The surface covered by this nanobody consisted mainly of β-strands of a bacterial DUF3224 domain-containing protein, together with an adjoining loop. Nonpolar side chains lay there among serines, threonines and glutamines. No binding measurements enter this account, and every structure and effect is a prediction.

Target sequence: MATGKQVGEFSLKATSITLTPGPGGSVLVQGNFEGTSAAFGAILRTATFVSVGAKSGTFSVCAAAYLENGDTLTGNGQGTFESIGRHKWRLQELIDISDGRTFAVEGEIDLAARSWTGKIFERN

Starting nanobody sequence: QVQLVESGGGVVQPGRSLRLSCAASGSINSIAIIGWYRQAPGKQRELVASILIVLRKTNYADSVKGRFTISRDNSKNTMYLQMNSLKPEDTAVYYCYAMKYSSGYGPGAERIDYWGQGTQVTVSS

The predicted pose of the binder on its target:
């Protein structure tokens, strides 16, 4: 689902997962992730995940990138996830960056590895 | 606060069609999910169809795939469920549903669910 040139990628690990009781017996799932990108430096992400049906859902994310030159970028995004089996999910995301750019992100979460990996694309 | 108003329910014979409408009003920015659930007598409420707004992905219950189509008219803030080839097992109260993130993004996002009042669909000879 990429729409433009790949401008980066990231590899993150979960540092914590928070489950919060919600209305009607629901559980709000929030994850914190950190890692690196060759293009964007150190990356932190916090996401809230909401399932719809058995296999898919939506998420909201706040992200920060700490570039090697000392600059900081932040981003706010939303996306979708879908199960690809064995507690793995394919993710697709649009994220608005503090410098005015918008990126498309395609990713995967693997629960066994506690990982979120992704590829970052220009939006055309 | 979001308000959802359904219309279009009724009694139809098997094999016929109905189209449900759901008009949304209020603070509808940041809606992330819109969709339809149904509840038959004696059963739990189940998802029928949904749209995940940010990438416009649709989902359908297996029992309705190929027969039902969810769609949306952003200019009217209205969502539709086209129900073709109706069967007696589709008989249920159908509820319009929306979910929004109250804070927008990341750690501050709170899930807020909104439900319509429901509209009865009865499929019988």
């Amino acid at each position: 689902m990429a729409t433009g040139k790949q401008v980066g990628e990231f590899s993150l690990k979960a540092t914590s997962i928070t489950l919060t009781p919600g209305p009607g017996g629901s559980v709000l799932v929030q994850g914190n992730f950190e890692g690196t990108s060759a293009a964007f430096g150190a990356i932190l992400r916090t996401a809230t995940f909401v399932s719809v049906g058995a296999k898919s859902g939506t998420f909201s994310v706040c992200a920060a990138a700490y570039l090697e030159n000392g600059d900081t970028l932040t981003g706010n995004g939303q996306g979708t996830f879908e199960s690809i089996g064995r507690h793995k999910w394919r993710l697709q995301e649009l994220i608005d960056i503090s410098d005015g750019r918008t990126f498309a992100v395609e990713g995967e979460i693997d629960l066994a590895a506690r990982s979120w990996t992704g590829k970052i694309f220009e939006r055309n | 606060q979001v308000q959802l108003v359904e219309s279009g329910g009724g009694v139809v014979q098997p094999g016929r069609s109905l189209r449900l409408s759901c008009a949304a009003s209020g603070s509808i920015n940041s809606i992330a999910i819109i969709g339809w659930y149904r509840q038959a007598p004696g059963k739990q409420r189940e998802l029928v169809a949904s749209i995940l707004i940010v990438l416009r992905k649709t989902n359908y219950a297996d029992s309705v795939k190929g027969r039902f189509t969810i769609s949306r008219d952003n200019s009217k803030n209205t969502m539709y469920l086209q129900m073709n080839s109706l069967k007696p097992e589709d008989t249920a109260v159908y509820y319009c549903y929306a979910m929004k993130y109250s804070s927008g993004y990341g750690p501050g996002a709170e899930r807020i669910d909104y439900w319509g009042q429901g509209t009865q669909v009865t499929v019988s000879s």

Residues were numbered sequentially along each chain, without an antibody numbering scheme. All swaps were in the binder, and each mutant was built on and compared with the working design, the best obtained up to that point.

Incorporating S50A/G108P/E110P was predicted to reduce affinity sharply. Binder Ser50 in CDR2 had only grazed target Val52, and CDR3 residues Gly108 and Glu110 had made no persistent contact, yet the mutant could not be placed reliably on the target. Proline restricts the backbone, so CDR3 may have lost access to its binding conformation. The starting sequence remained the working design.

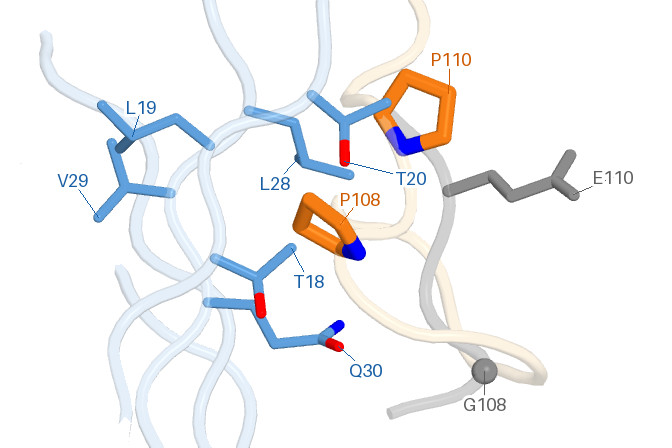
G108P and E110P overlaid on the earlier pose near target Thr20, Leu28 and Gln30, with old side chains gray, new ones orange and target residues blue. Only one of the repeated predictions is pictured each time, with dashes for its possible hydrogen bonds; the text counts only contacts that most of the models share.

The short version for L52I/A109P/E110P was likely much worse binding. In CDR2, Leu52 had rested against target Val52, Gly57 and Thr80, while Ala109 in CDR3 had brushed target Thr48 and Ser60. Again no dependable pose emerged, and the swaps were dropped. The recurrence of E110P cast suspicion on it, although it was never tested alone.

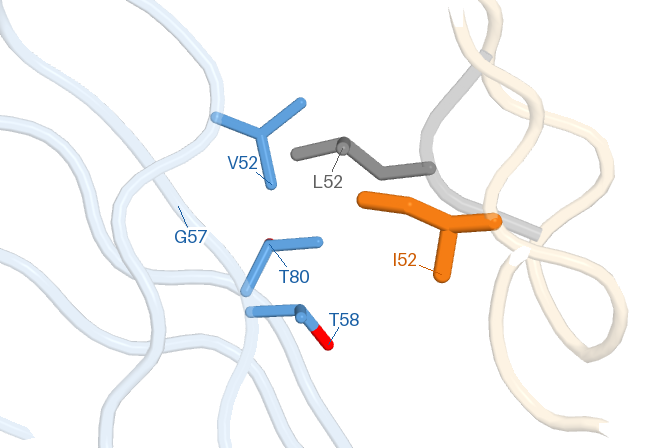
L52I with target Val52, Gly57, Thr58 and Thr80.

For I33V/S50A/L52I, the model expected binding to rise. The smaller Val33 in CDR1 stayed on target Val52 but gave up target Thr58, which Ile52 picked up while retaining the leucine's contacts. Ala50, like the serine, was peripheral. Binder Asn59 gained a hydrogen bond to the backbone of target Val52, binder Tyr101 traded packing on target Thr58 for a hydrogen bond to its side chain, and binder Tyr105 lost target Gly77 and Gln78. The β-branched pair may have fitted this patch more closely, but no single swap could be credited. This mutant became the working design, and its tolerance of S50A and L52I pointed to the prolines as the earlier problem.

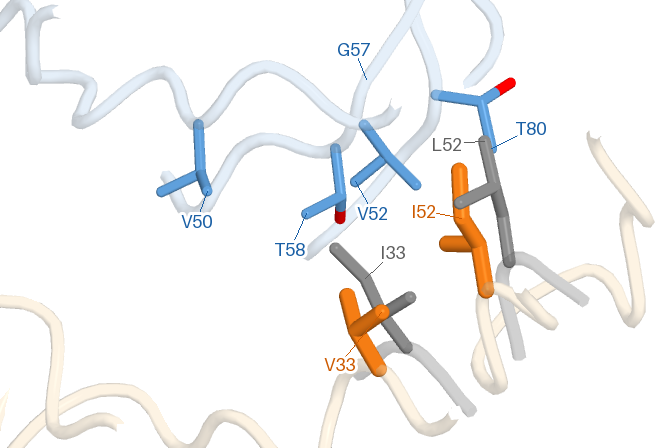
L52I and I33V with target Val50, Val52, Gly57, Thr58 and Thr80.

In this binder, L55N/Y101V/P107S reduced predicted binding. Leu55 in CDR2 had lain against target Met1, Thr80, Gln92 and Leu94, whereas asparagine reached only Thr80, to which it hydrogen-bonded. Tyr101 in CDR3 had spanned target Thr48, Val50, Phe59, Ser60 and Gln78 and hydrogen-bonded along the Thr58–Ser60 strand, whereas valine kept only Val50. Pro107 had been marginal, and serine made no lasting contact. The shorter residues at 55 and 101 plausibly buried too little surface, and the mutant was set aside.

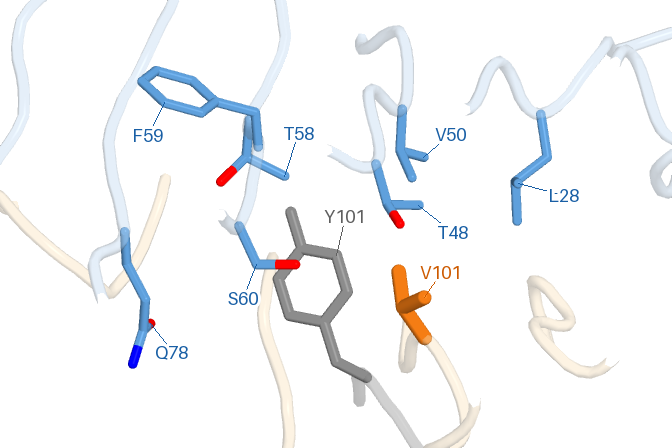
Y101V with target Val50, Thr58, Phe59, Ser60 and Gln78.

Incorporating Y101D was predicted to lower affinity severely. The tyrosine's packing and hydrogen bonds gave way to a complex that could not be modelled with confidence. Aspartate is short and costly to strip of water, and presumably suited neither target Val50 nor the uncharged strand beside it. This single swap showed the importance of Tyr101, which was retained.

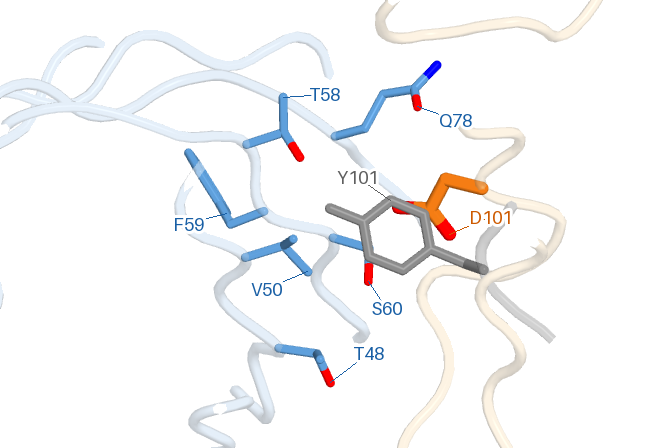
Y101D with target Thr48, Val50, Thr58, Ser60 and Gln78.

The short version for P107G was likely better binding. Where the CDR3 proline had just grazed target Gln30, glycine formed a backbone hydrogen bond to it. Binder Gly106 regained backbone hydrogen bonds to target Thr48 and Ser60, and binder Tyr105 returned to target Gly77, although binder Tyr101 lost its packing on Thr48 and its bond to the Ser60 backbone. Glycine's conformational freedom probably let the loop settle against these polar side chains. The swap was carried into the working design.

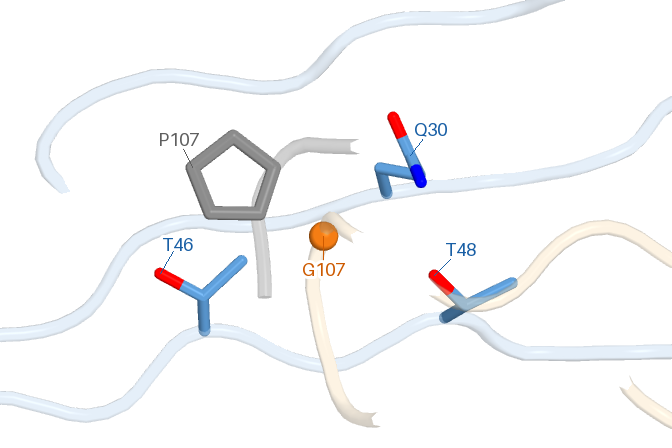
P107G with target Gln30, Thr46 and Thr48.

For L55S/N59K/Y101N, the model expected binding to fall steeply. Small polar residues replaced Leu55 and Tyr101, and lysine replaced the CDR2 asparagine that had hydrogen-bonded to target Val52 and Ser56. No credible pose remained, and the mutant was discarded. Loss of packing at 55 and 101 was a reasonable explanation, leaving the lysine's effect unknown.

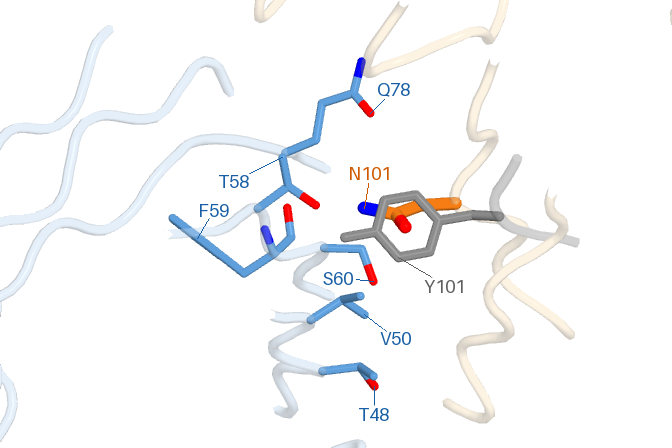
Y101N with target Val50, Thr58, Phe59, Ser60 and Gln78.

In this binder, L55W/Y101F/A109D greatly reduced predicted binding. Trp55 kept the leucine's partners and added target Gly79 and Glu93, and Asp109 hydrogen-bonded to target Gln30, Thr48 and Ser60, which alanine had only brushed. Phe101 still lay along the strand but lost the tyrosine's hydrogen bonds and its contact with target Gln78. Binder Val54 also left target Gly79, and binder Tyr105 left target Asn76 and Gly77. The missing hydroxyl, the tryptophan's bulk or the added charge could each have outweighed the new contacts, and none of the swaps was kept.

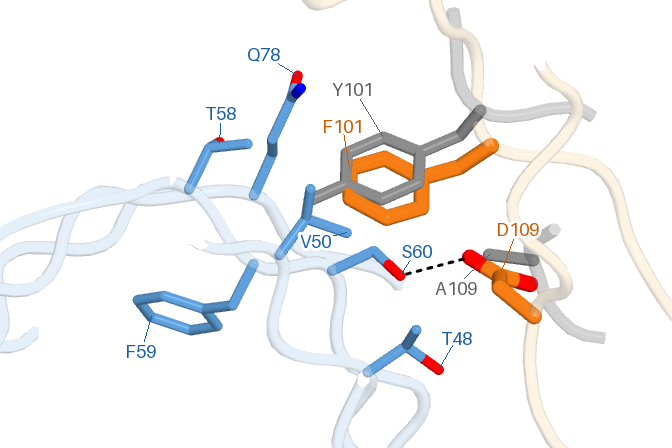
Y101F and A109D with target Thr48, Val50, Thr58, Phe59 and Ser60.

Incorporating A32N/I52T/G104S was predicted to weaken affinity considerably. Asn32 in CDR1 turned a glancing contact with target Gln78 into a hydrogen bond, and CDR3 position 104 remained marginal. Thr52 held target Thr58 and Thr80 but lost the isoleucine's contacts with target Val52 and Gly57. Binder Asn59 also lost its bond to target Val52, and binder Tyr101 left Gln78. A smaller, more polar residue may have covered the valine poorly, though that swap was not isolated. The working design was unchanged.

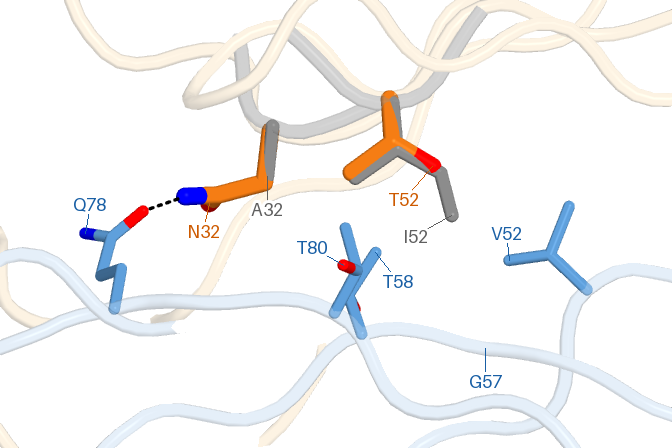
I52T and A32N with target Val52, Gly57, Thr58, Gln78 and Thr80.

The short version for V33S was likely far weaker binding. Binder Val33 had sat against target Val52, and with serine the model found no convincing placement. A small hydroxyl-bearing side chain was presumably a poor partner for that nonpolar surface, so valine stayed.

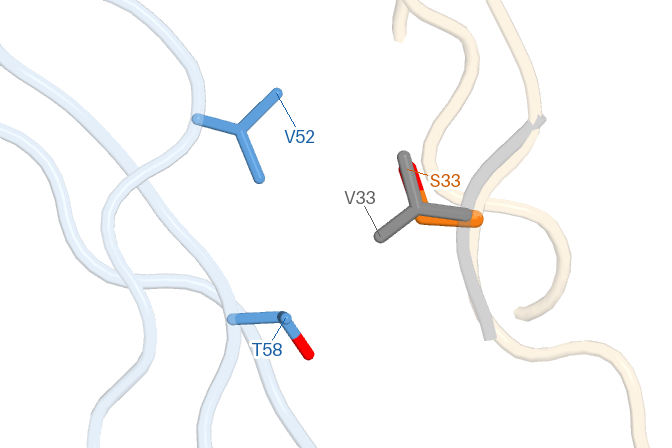
V33S overlaid on the earlier pose, with target Val52 and Thr58.

For Y105Q, the model expected binding to fall. The CDR3 tyrosine had lain over target Asn76 and Gly77, while glutamine scarcely reached Asn76. Backbone hydrogen bonds from binder Gly106 to target Thr48 and from binder Gly107 to target Gln30 also disappeared. Tyrosine therefore seemed to steady the neighbouring loop as well as cover the strand, and it was retained.

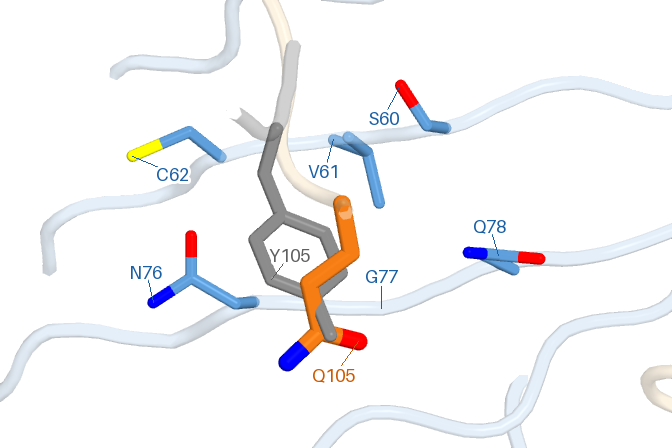
Y105Q with target Ser60, Cys62, Asn76, Gly77 and Gln78.

In this binder, N59A did not appreciably alter predicted binding. Alanine gave up the asparagine's hydrogen bonds to target Val52 and Ser56 and only skimmed those residues. Binder Lys57 exchanged its salt bridge with target Glu82 for a hydrogen bond to target Gln92. These polar interactions may have offered little advantage over contact with water. With no gain, the swap was not adopted.

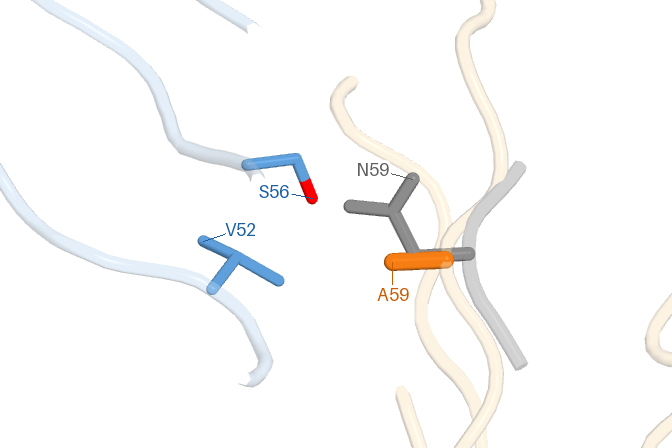
N59A with target Val52 and Ser56.

Incorporating N29D/S30R/Y105F was predicted to reduce affinity. CDR1 positions 29 and 30 made no sustained contact before or after. Phe105 lost the tyrosine's hold on target Asn76 and Gly77, and the hydrogen bond to target Thr48 passed from the binder's Gly106 backbone to that of Ala109. Taken with Y105Q, this suggested that both ring and hydroxyl mattered, although the new CDR1 charges could have contributed. The mutant was not carried forward.

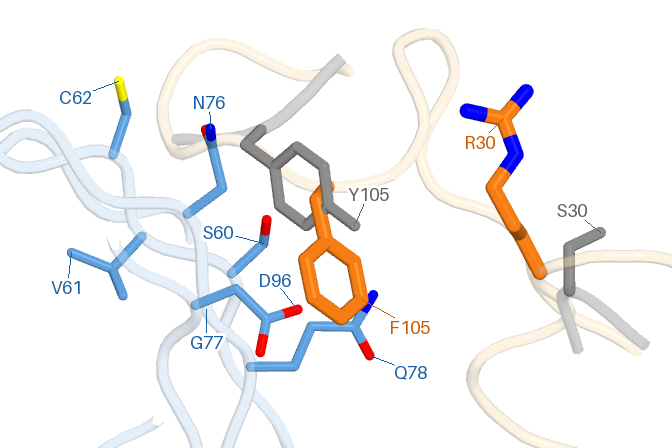
Y105F and S30R with target Ser60, Asn76, Gly77, Gln78 and Asp96.

The short version for L55E was likely much poorer binding. Glutamate replaced the leucine lying against target Met1, Thr80, Gln92 and Leu94, and no trustworthy pose was obtained. A carboxylate was probably ill suited to this partly nonpolar patch, particularly with target Glu82 and Glu93 in the vicinity. Leucine was kept.

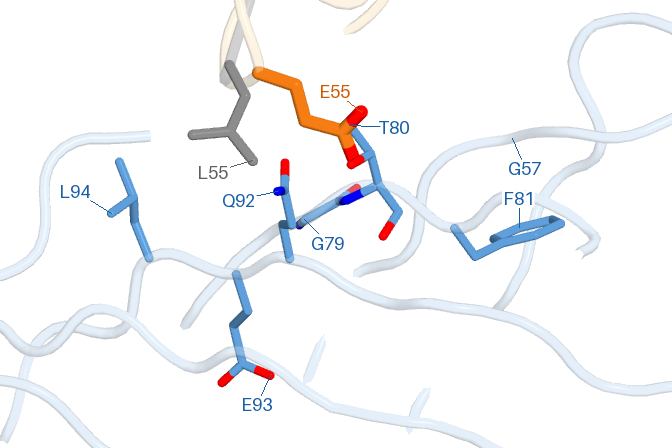
L55E overlaid on the earlier pose, with target Thr80, Gln92, Glu93 and Leu94.

For V33Y, the model expected binding to drop sharply. The valine's contact with target Val52 was replaced by an unresolved binding mode, and the swap was rejected. Tyrosine was probably too large for this site. Since serine had also fared badly and isoleucine had been accommodated, the position appeared to need a medium-sized aliphatic residue.

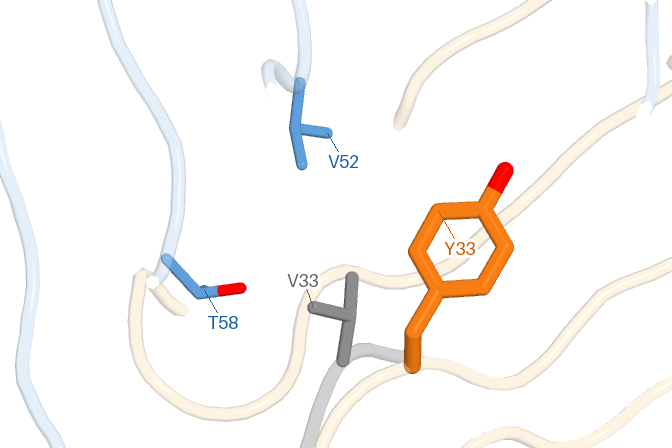
V33Y with target Val52 and Thr58.

The best design overall carried I33V/S50A/L52I/P107G. It had a confidently modelled interface and was predicted to bind far better than the starting nanobody.

Final nanobody sequence: QVQLVESGGGVVQPGRSLRLSCAASGSINSIAVIGWYRQAPGKQRELVAAIIIVLRKTNYADSVKGRFTISRDNSKNTMYLQMNSLKPEDTAVYYCYAMKYSSGYGGGAERIDYWGQGTQVTVSS

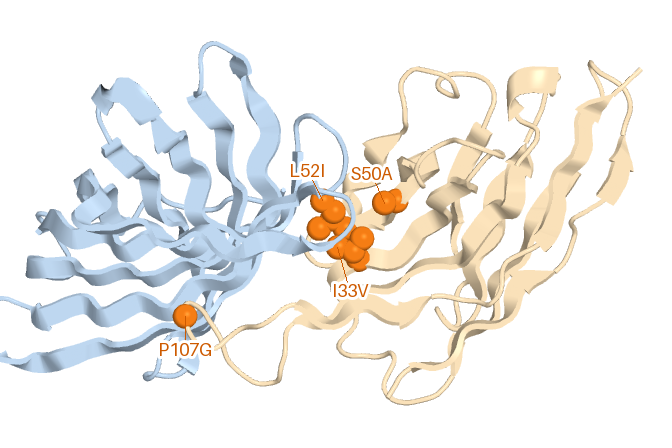
The final complex, with the target pale blue, the binder pale orange and side chains differing from the start shown as orange spheres.

For this target, the predictions favored compact aliphatic residues around target Val52, supplied by binder Val33 and Ile52, and a leucine at binder position 55 against target Thr80, Gln92 and Leu94. They favored tyrosine at binder position 101, combining packing on target Val50 with hydrogen bonds to the Thr58–Phe59 strand, and again at 105, over target Asn76 and Gly77. Glycines at binder positions 106 and 107 presented their backbone to target Gln30, Thr48 and Ser60. Binder Leu47, Val54, Lys57, Met99 and Arg111 completed the interface but were never varied, while the Asn59 side chain appeared dispensable.

The predictions argued against acidic residues at binder positions 55 and 101, small polar or large aromatic residues at 33, and replacement of Tyr105. Less certainly, because these swaps came in combinations, they disfavored prolines at 108–110, threonine at 52, small polar residues or tryptophan at 55, and other replacements for Tyr101, including phenylalanine.